# Recognition of an ODP domain-containing protein by a helical minibinder

The starting design was a 74-residue minibinder whose first two helices lay across the strands of a bacterial ODP domain-containing protein. All structures described here were computed, and every gain or loss in binding comes from prediction, not experiment.

Target sequence: MNSLRLIRHYGISSEIYPVEENNYELILKSGRRLEFIFTPFLHSPGAIMVYDHKTKSLFSSDVFGALSPENWHFFKTENFPECMNQWHEMYMPSNKNLRQCMEKLETYDIARILPQHGSIIEDDQVQVAIDHLKNLKCGADLL

Starting binder sequence: SNILLDAILIILSALEQYDGEFISDLFEDLVKEYLERTGDGAELEERIENAADDDEDFSEYSKKMAMKFIKKVQ

A model of the two together, with the target as the first chain:
Amino acid sequence: MNSLRLIRHYGISSEIYPVEENNYELILKSGRRLEFIFTPFLHSPGAIMVYDHKTKSLFSSDVFGALSPENWHFFKTENFPECMNQWHEMYMPSNKNLRQCMEKLETYDIARILPQHGSIIEDDQVQVAIDHLKNLKCGADLL
Amino acid sequence: SNILLDAILIILSALEQYDGEFISDLFEDLVKEYLERTGDGAELEERIENAADDDEDFSEYSKKMAMKFIKKVQ
């Protein structure tokens, strides 16, 4: 267990750098085109998102997530976009990291964002969410 | 191949929230591709099992749905 993690840790460093280099596209045998978006330190060093070109869907992992005491994996959007504040303030390293990520995402045509935790963000809410995180103080900003 | 597994795990976390056809179809396509490239369904199941033990990744519901889809593909 710990030895497997140590071996993987050493290998992960070299794999991360080739991944960043390529801005990965993966074309499945079905013809479906996926793009991997490298989002370092949001919140892990090797964090990535998946963009599905067919549906214009962004699987954003930890970014755009929200906390709910009652439903960690599903969250109503009535407090949108402020519902994202607590998670990102606590777990993201700084606004600089978030802003760089948000500016990168603005180069994509995104119809919806599917975070690992919280509610799906769709249509006109997508840009609202992006703008909100571009300006959110988090992590080191709050010290 | 590792990046394909990462994609599977990321997309898997969305299944609980949005049980629509397009997420199910995408997940099935990814699993099929993984099995064609690796031939190792046991490794895929092990990686999903290990990820489900991490409270921050996804729920027991998402794990159960993933295993169901993997069985369907095999």

From binder helix 1, I3, A7, I10, I11 and A14 covered a nonpolar patch formed by target F36, I48, V50 and F59. From helix 2, I23, L26 and L30 extended the cover to target L114, L34 and L28. At the edge, binder E33 and E36 made polar contacts with target K29.

## 1. N2F and E33R

The first mutant, combining N2F with E33R, was predicted to impair binding. Binder N2, in a loop, had no stable partner, whereas E33 in helix 2 rested on target L28 and hydrogen-bonded to the K29 backbone. The mutant could not be placed reliably on the target, so neither mutation could be singled out. The starting design remained the incumbent.

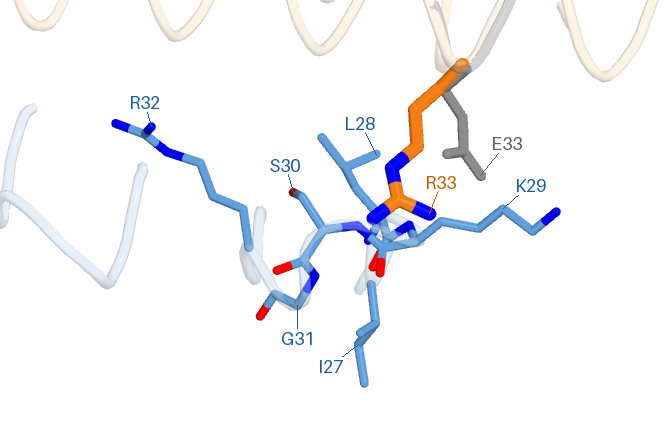
E33R is overlaid on the earlier pose near target L28 and K29, with the old side chain gray, the new one orange and target residues blue. The close-ups each come from a single predicted structure, whose polar contacts are dashed; a bond that most other predictions lack is treated as absent in the text.

## 2. E33I

E33I alone was computed to be unfavorable and was discarded. Isoleucine met target S14 and L26 in a shifted pose, giving up the L28 contact and the hydrogen bond to K29. A hydrocarbon side chain cannot form that bond, which suggested that this edge position benefits from a polar group.

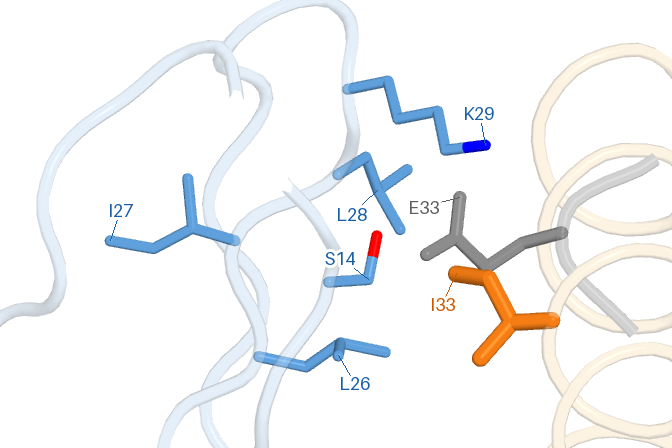
E33I is shown with target S14, L26, L28 and K29.

## 3. G20R

G20R was predicted to improve binding and became the incumbent. The glycine, in the loop between binder helices 1 and 2, had made no lasting contact. Arginine lay against target I120 and formed a salt bridge with E122, apparently outweighing the like charge of nearby target R112. As the pose adjusted, binder I23 reached target F59, and binder Y18 replaced Q17 in bonding to the target P115 backbone.

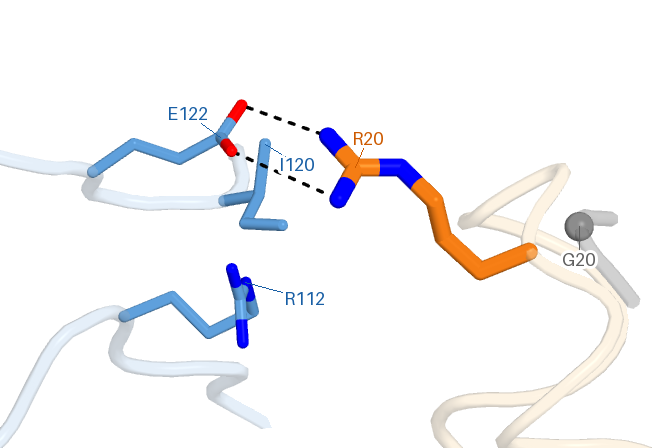
G20R is shown with target R112, I120 and E122.

## 4. I3L

In helix 1, I3L was computed to be favorable and was carried forward. Isoleucine had touched target F36, while leucine touched both F36 and Y24. Moving the branch away from the backbone probably suited these aromatic neighbors. The pose also moved, adding a hydrogen bond from binder R37 to the target I27 backbone and breaking the salt bridge from binder E36 to target K29.

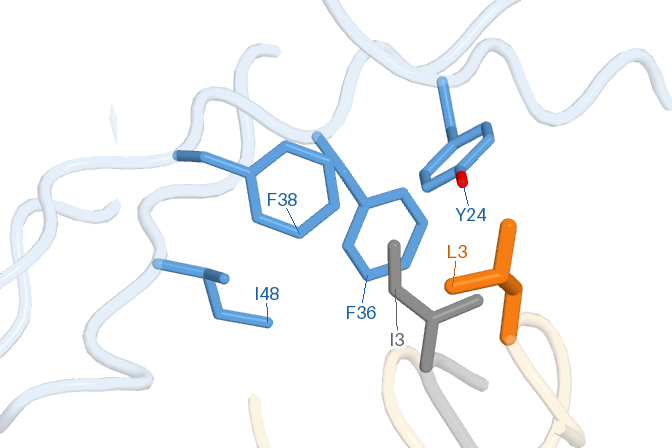
I3L is shown with target Y24, F36, F38 and I48.

## 5. Q17K

Predicted binding was essentially unchanged by Q17K, and the incumbent stood. Near the end of helix 1, glutamine had hydrogen-bonded to the backbone of target Q116 and G118. Lysine kept the G118 bond and laid its long chain along Q116, H117 and G118, seemingly an even exchange.

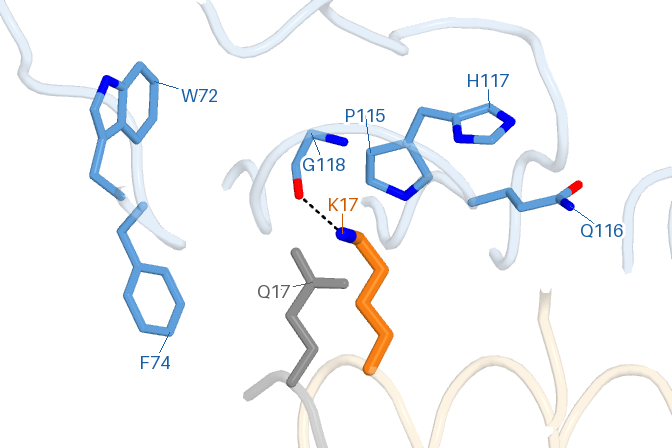
Q17K is shown beside target P115, Q116, H117 and G118.

## 6. S24L

The helix 2 mutation S24L was predicted to improve binding and joined the incumbent. Neither serine nor leucine held a contact with the target, so direct recognition did not explain the gain. Leucine favors helices more than serine does and may have steadied the binder. Elsewhere, binder E36 recovered its salt bridge with target K29.

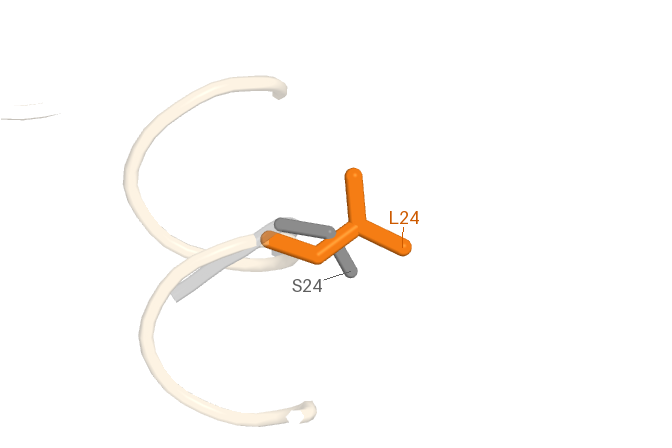
S24L is shown with the old binder overlaid on the new pose and no target residue near enough to draw.

## 7. I10M and S13R

Together, I10M and S13R in helix 1 were computed to be favorable, and both were retained. Binder I10 had contacted target I48 and V50; in a shifted pose, methionine reached F59 as well. Binder residue 13 only grazed target Q116, whether serine or arginine. A longer, flexible chain fitting the nonpolar patch was a plausible explanation, but neither mutation was tested alone.

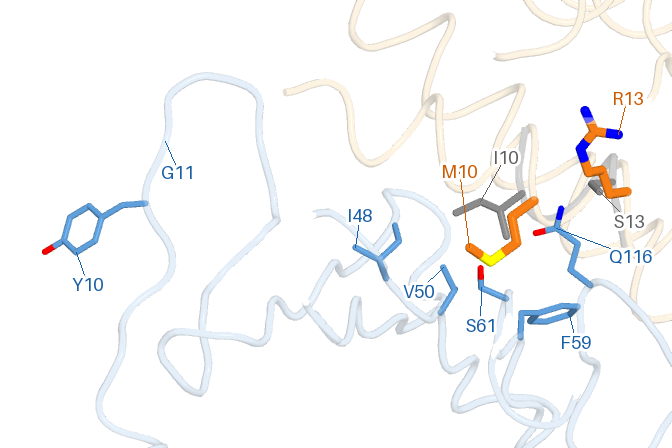
I10M and S13R are shown with target I48, V50, F59 and Q116.

## 8. F22Y and E56D

The mutant carrying F22Y and E56D was computed to be neutral and was not adopted. In helix 2, binder F22 had contacted target T55, R112 and L114, of which the more polar tyrosine kept only R112. Shortening binder loop residue E56 removed a glancing contact with target H117. These losses carried no evident net cost.

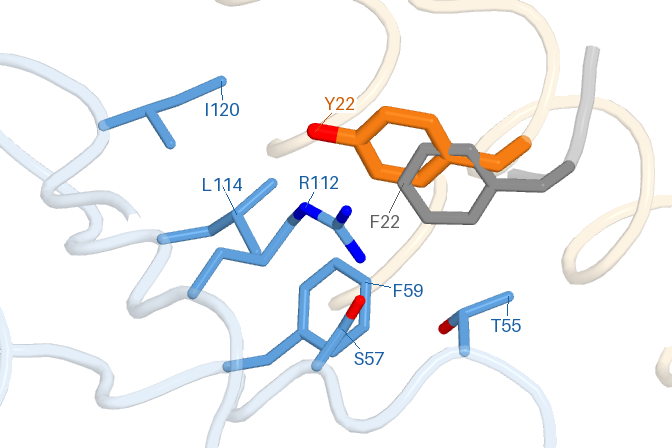
F22Y is shown with target T55, R112 and L114.

## 9. Q17D and E33D

Combining Q17D with E33D made little difference to predicted binding, leaving the incumbent in place. Binder D17 lost the hydrogen bond to the target G118 backbone and merely brushed Q116, suggesting that this bond was dispensable. Binder D33, though shorter than glutamate, preserved both the contact with target L28 and the bond to the K29 backbone.

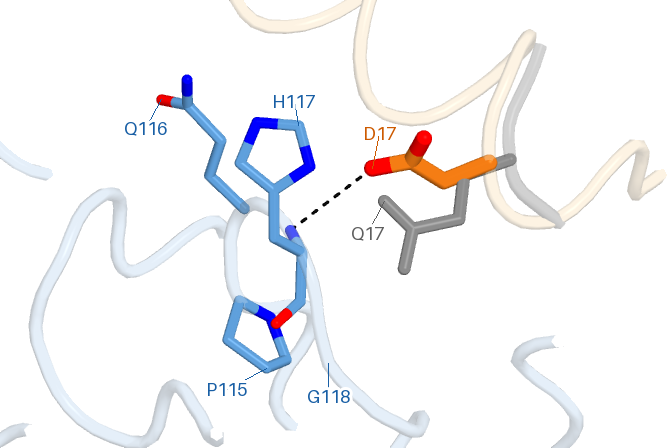
Q17D is shown with target P115, Q116, H117 and G118.

## 10. A14T and E36D

A14T with E36D was predicted to impair binding severely, and the pair was rejected. In helix 1, threonine still met target F59, as alanine had, but brought a branch and a hydroxyl to a nonpolar surface. In helix 2, D36 lost the salt bridge to target K29. Either crowding or the lost charge pair could have been responsible; this mutant alone could not distinguish them.

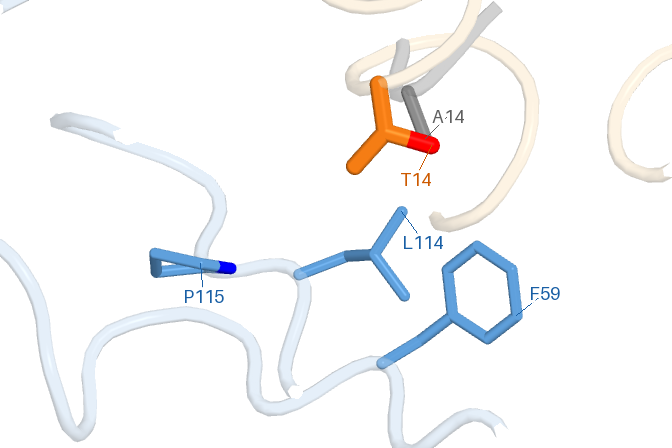
A14T is shown with target F59, L114 and P115.

## 11. E33H

E33H left predicted binding about level with the incumbent and was not kept. Histidine maintained the contact with target L28 and the bond to the K29 backbone, and added a hydrogen bond to target E15. Taken with the aspartate and isoleucine results, this implied that hydrogen bonding mattered more here than negative charge.

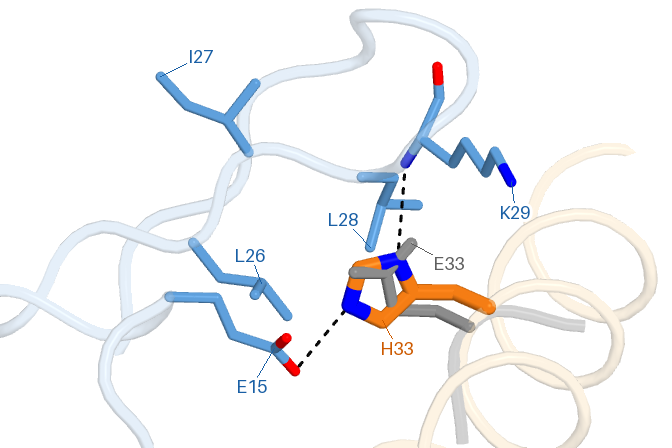
E33H is shown with target E15, L28 and K29.

## 12. L26I

No clear change in binding was computed for L26I in helix 2, so leucine stayed. Isoleucine retained target R32, D52 and F59 but lost L34, while binder D29 gained a hydrogen bond to target S30. Either isomer appeared to cover this surface adequately.

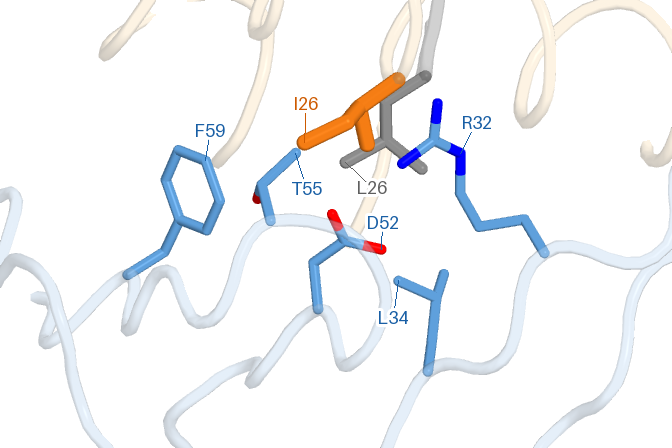
L26I is shown with target R32, L34, D52 and F59.

## 13. R20L

The loop mutation R20L was predicted to be neutral, and the incumbent kept arginine. Leucine gave up the salt bridge with target E122 and scarcely reached I120. The earlier gain from G20R therefore could not be assigned simply to charge pairing. Replacing a flexible glycine, or the accompanying change of pose, may have mattered more.

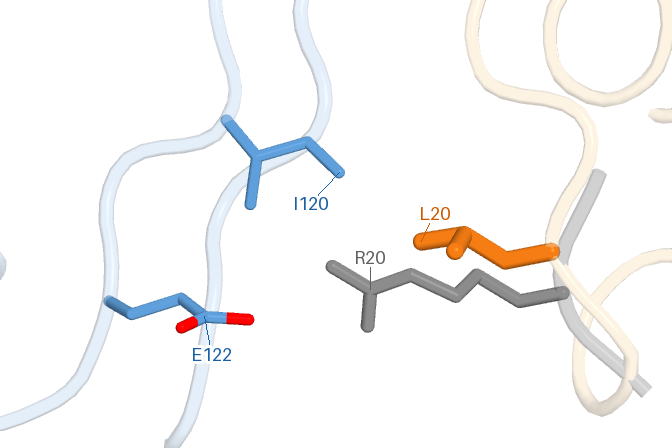
R20L is shown with target I120 and E122.

## 14. E36A and L44A

The double mutant E36A and L44A was computed to be unfavorable and was set aside. Binder A36 could not form the salt bridge with target K29 and hardly touched it. Position 44, in helix 3, had no persistent target contact with either side chain, although truncation might have loosened the binder's own fold. The two effects could not be separated.

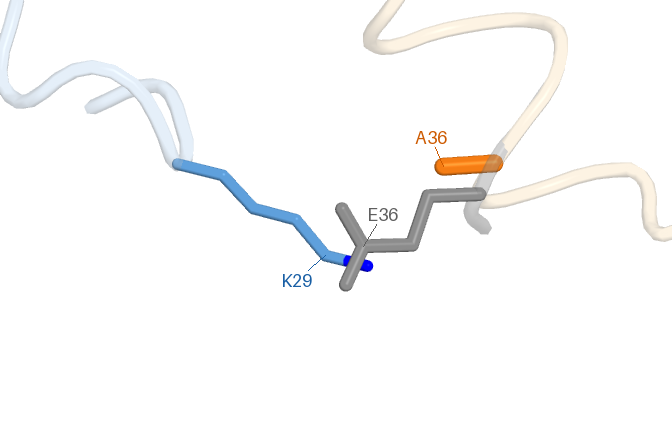
E36A is shown with target K29.

## 15. E36D

On its own, E36D had no appreciable effect on predicted binding and did not displace the incumbent. Aspartate kept both the packing and the salt bridge with target K29. This pointed to A14T, alone or in combination with E36D, as the source of the large penalty in mutant 10.

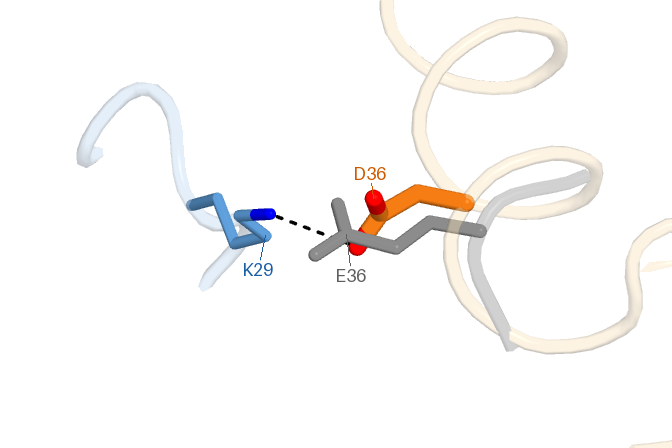
E36D is shown with target K29.

## 16. I11Y and F22Y

Pairing I11Y with F22Y was computed to be strongly unfavorable, and the incumbent held. In helix 1, binder I11 had rested on target F59; tyrosine touched V50 too, but the pose shifted and binder L26 lost target L34. Binder Y22 hydrogen-bonded to target R112 while losing T55 and L114. Since F22Y had been tolerated in mutant 8, the likelier cause was I11Y, which placed a bulky, hydroxyl-bearing ring on the nonpolar patch.

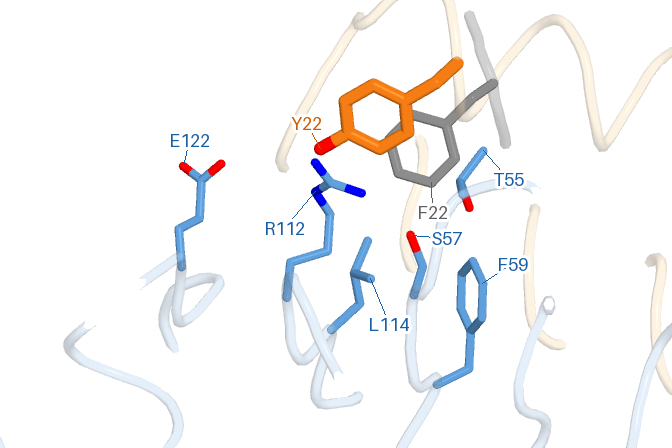
F22Y is shown with target T55, F59, R112 and L114.

## The final design and what the target favors

The best design was mutant 7, carrying I3L, I10M, S13R, G20R and S24L. It was predicted to bind far better than the starting design, with a confidently modelled interface.

Final binder sequence: SNLLLDAILMILRALEQYDREFILDLFEDLVKEYLERTGDGAELEERIENAADDDEDFSEYSKKMAMKFIKKVQ

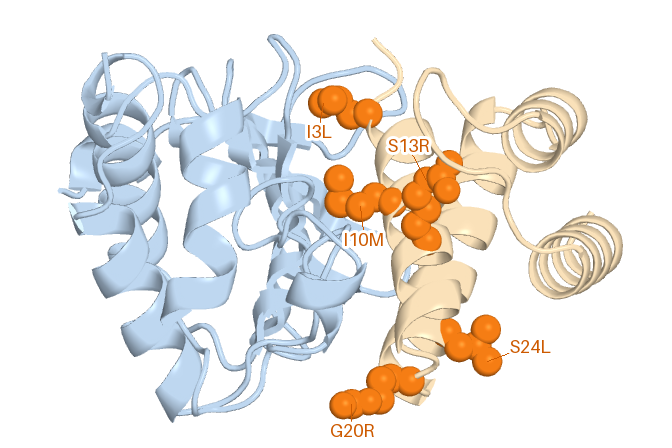
The final complex is shown with the target pale blue, the binder pale orange and side chains that differ from the start as orange spheres.

The predictions favored a closely fitted nonpolar face centered on target F59, supplied by binder M10, I11, A14, I23 and L26. Leucine suited binder position 3, against target Y24, F36 and F38, while either leucine or isoleucine served at position 26. Binder Y18 and F22 added aromatic cover around target L114.

At the rim, they favored a hydrogen-bonding residue at binder position 33 (glutamate, aspartate or histidine) and accepted either acidic residue at 36, both facing target K29. Arginine was preferred to glycine at binder position 20, with leucine doing about as well, and leucine was preferred to serine at 24 despite lying outside the interface.

The predictions argued against isoleucine at binder position 33 and, less certainly, against trimming 36 and 44 to alanine. The largest penalties accompanied bulkier, hydroxyl-bearing residues at binder positions 11 and 14. Although both came from double mutants, they favored keeping 11 aliphatic and 14 small.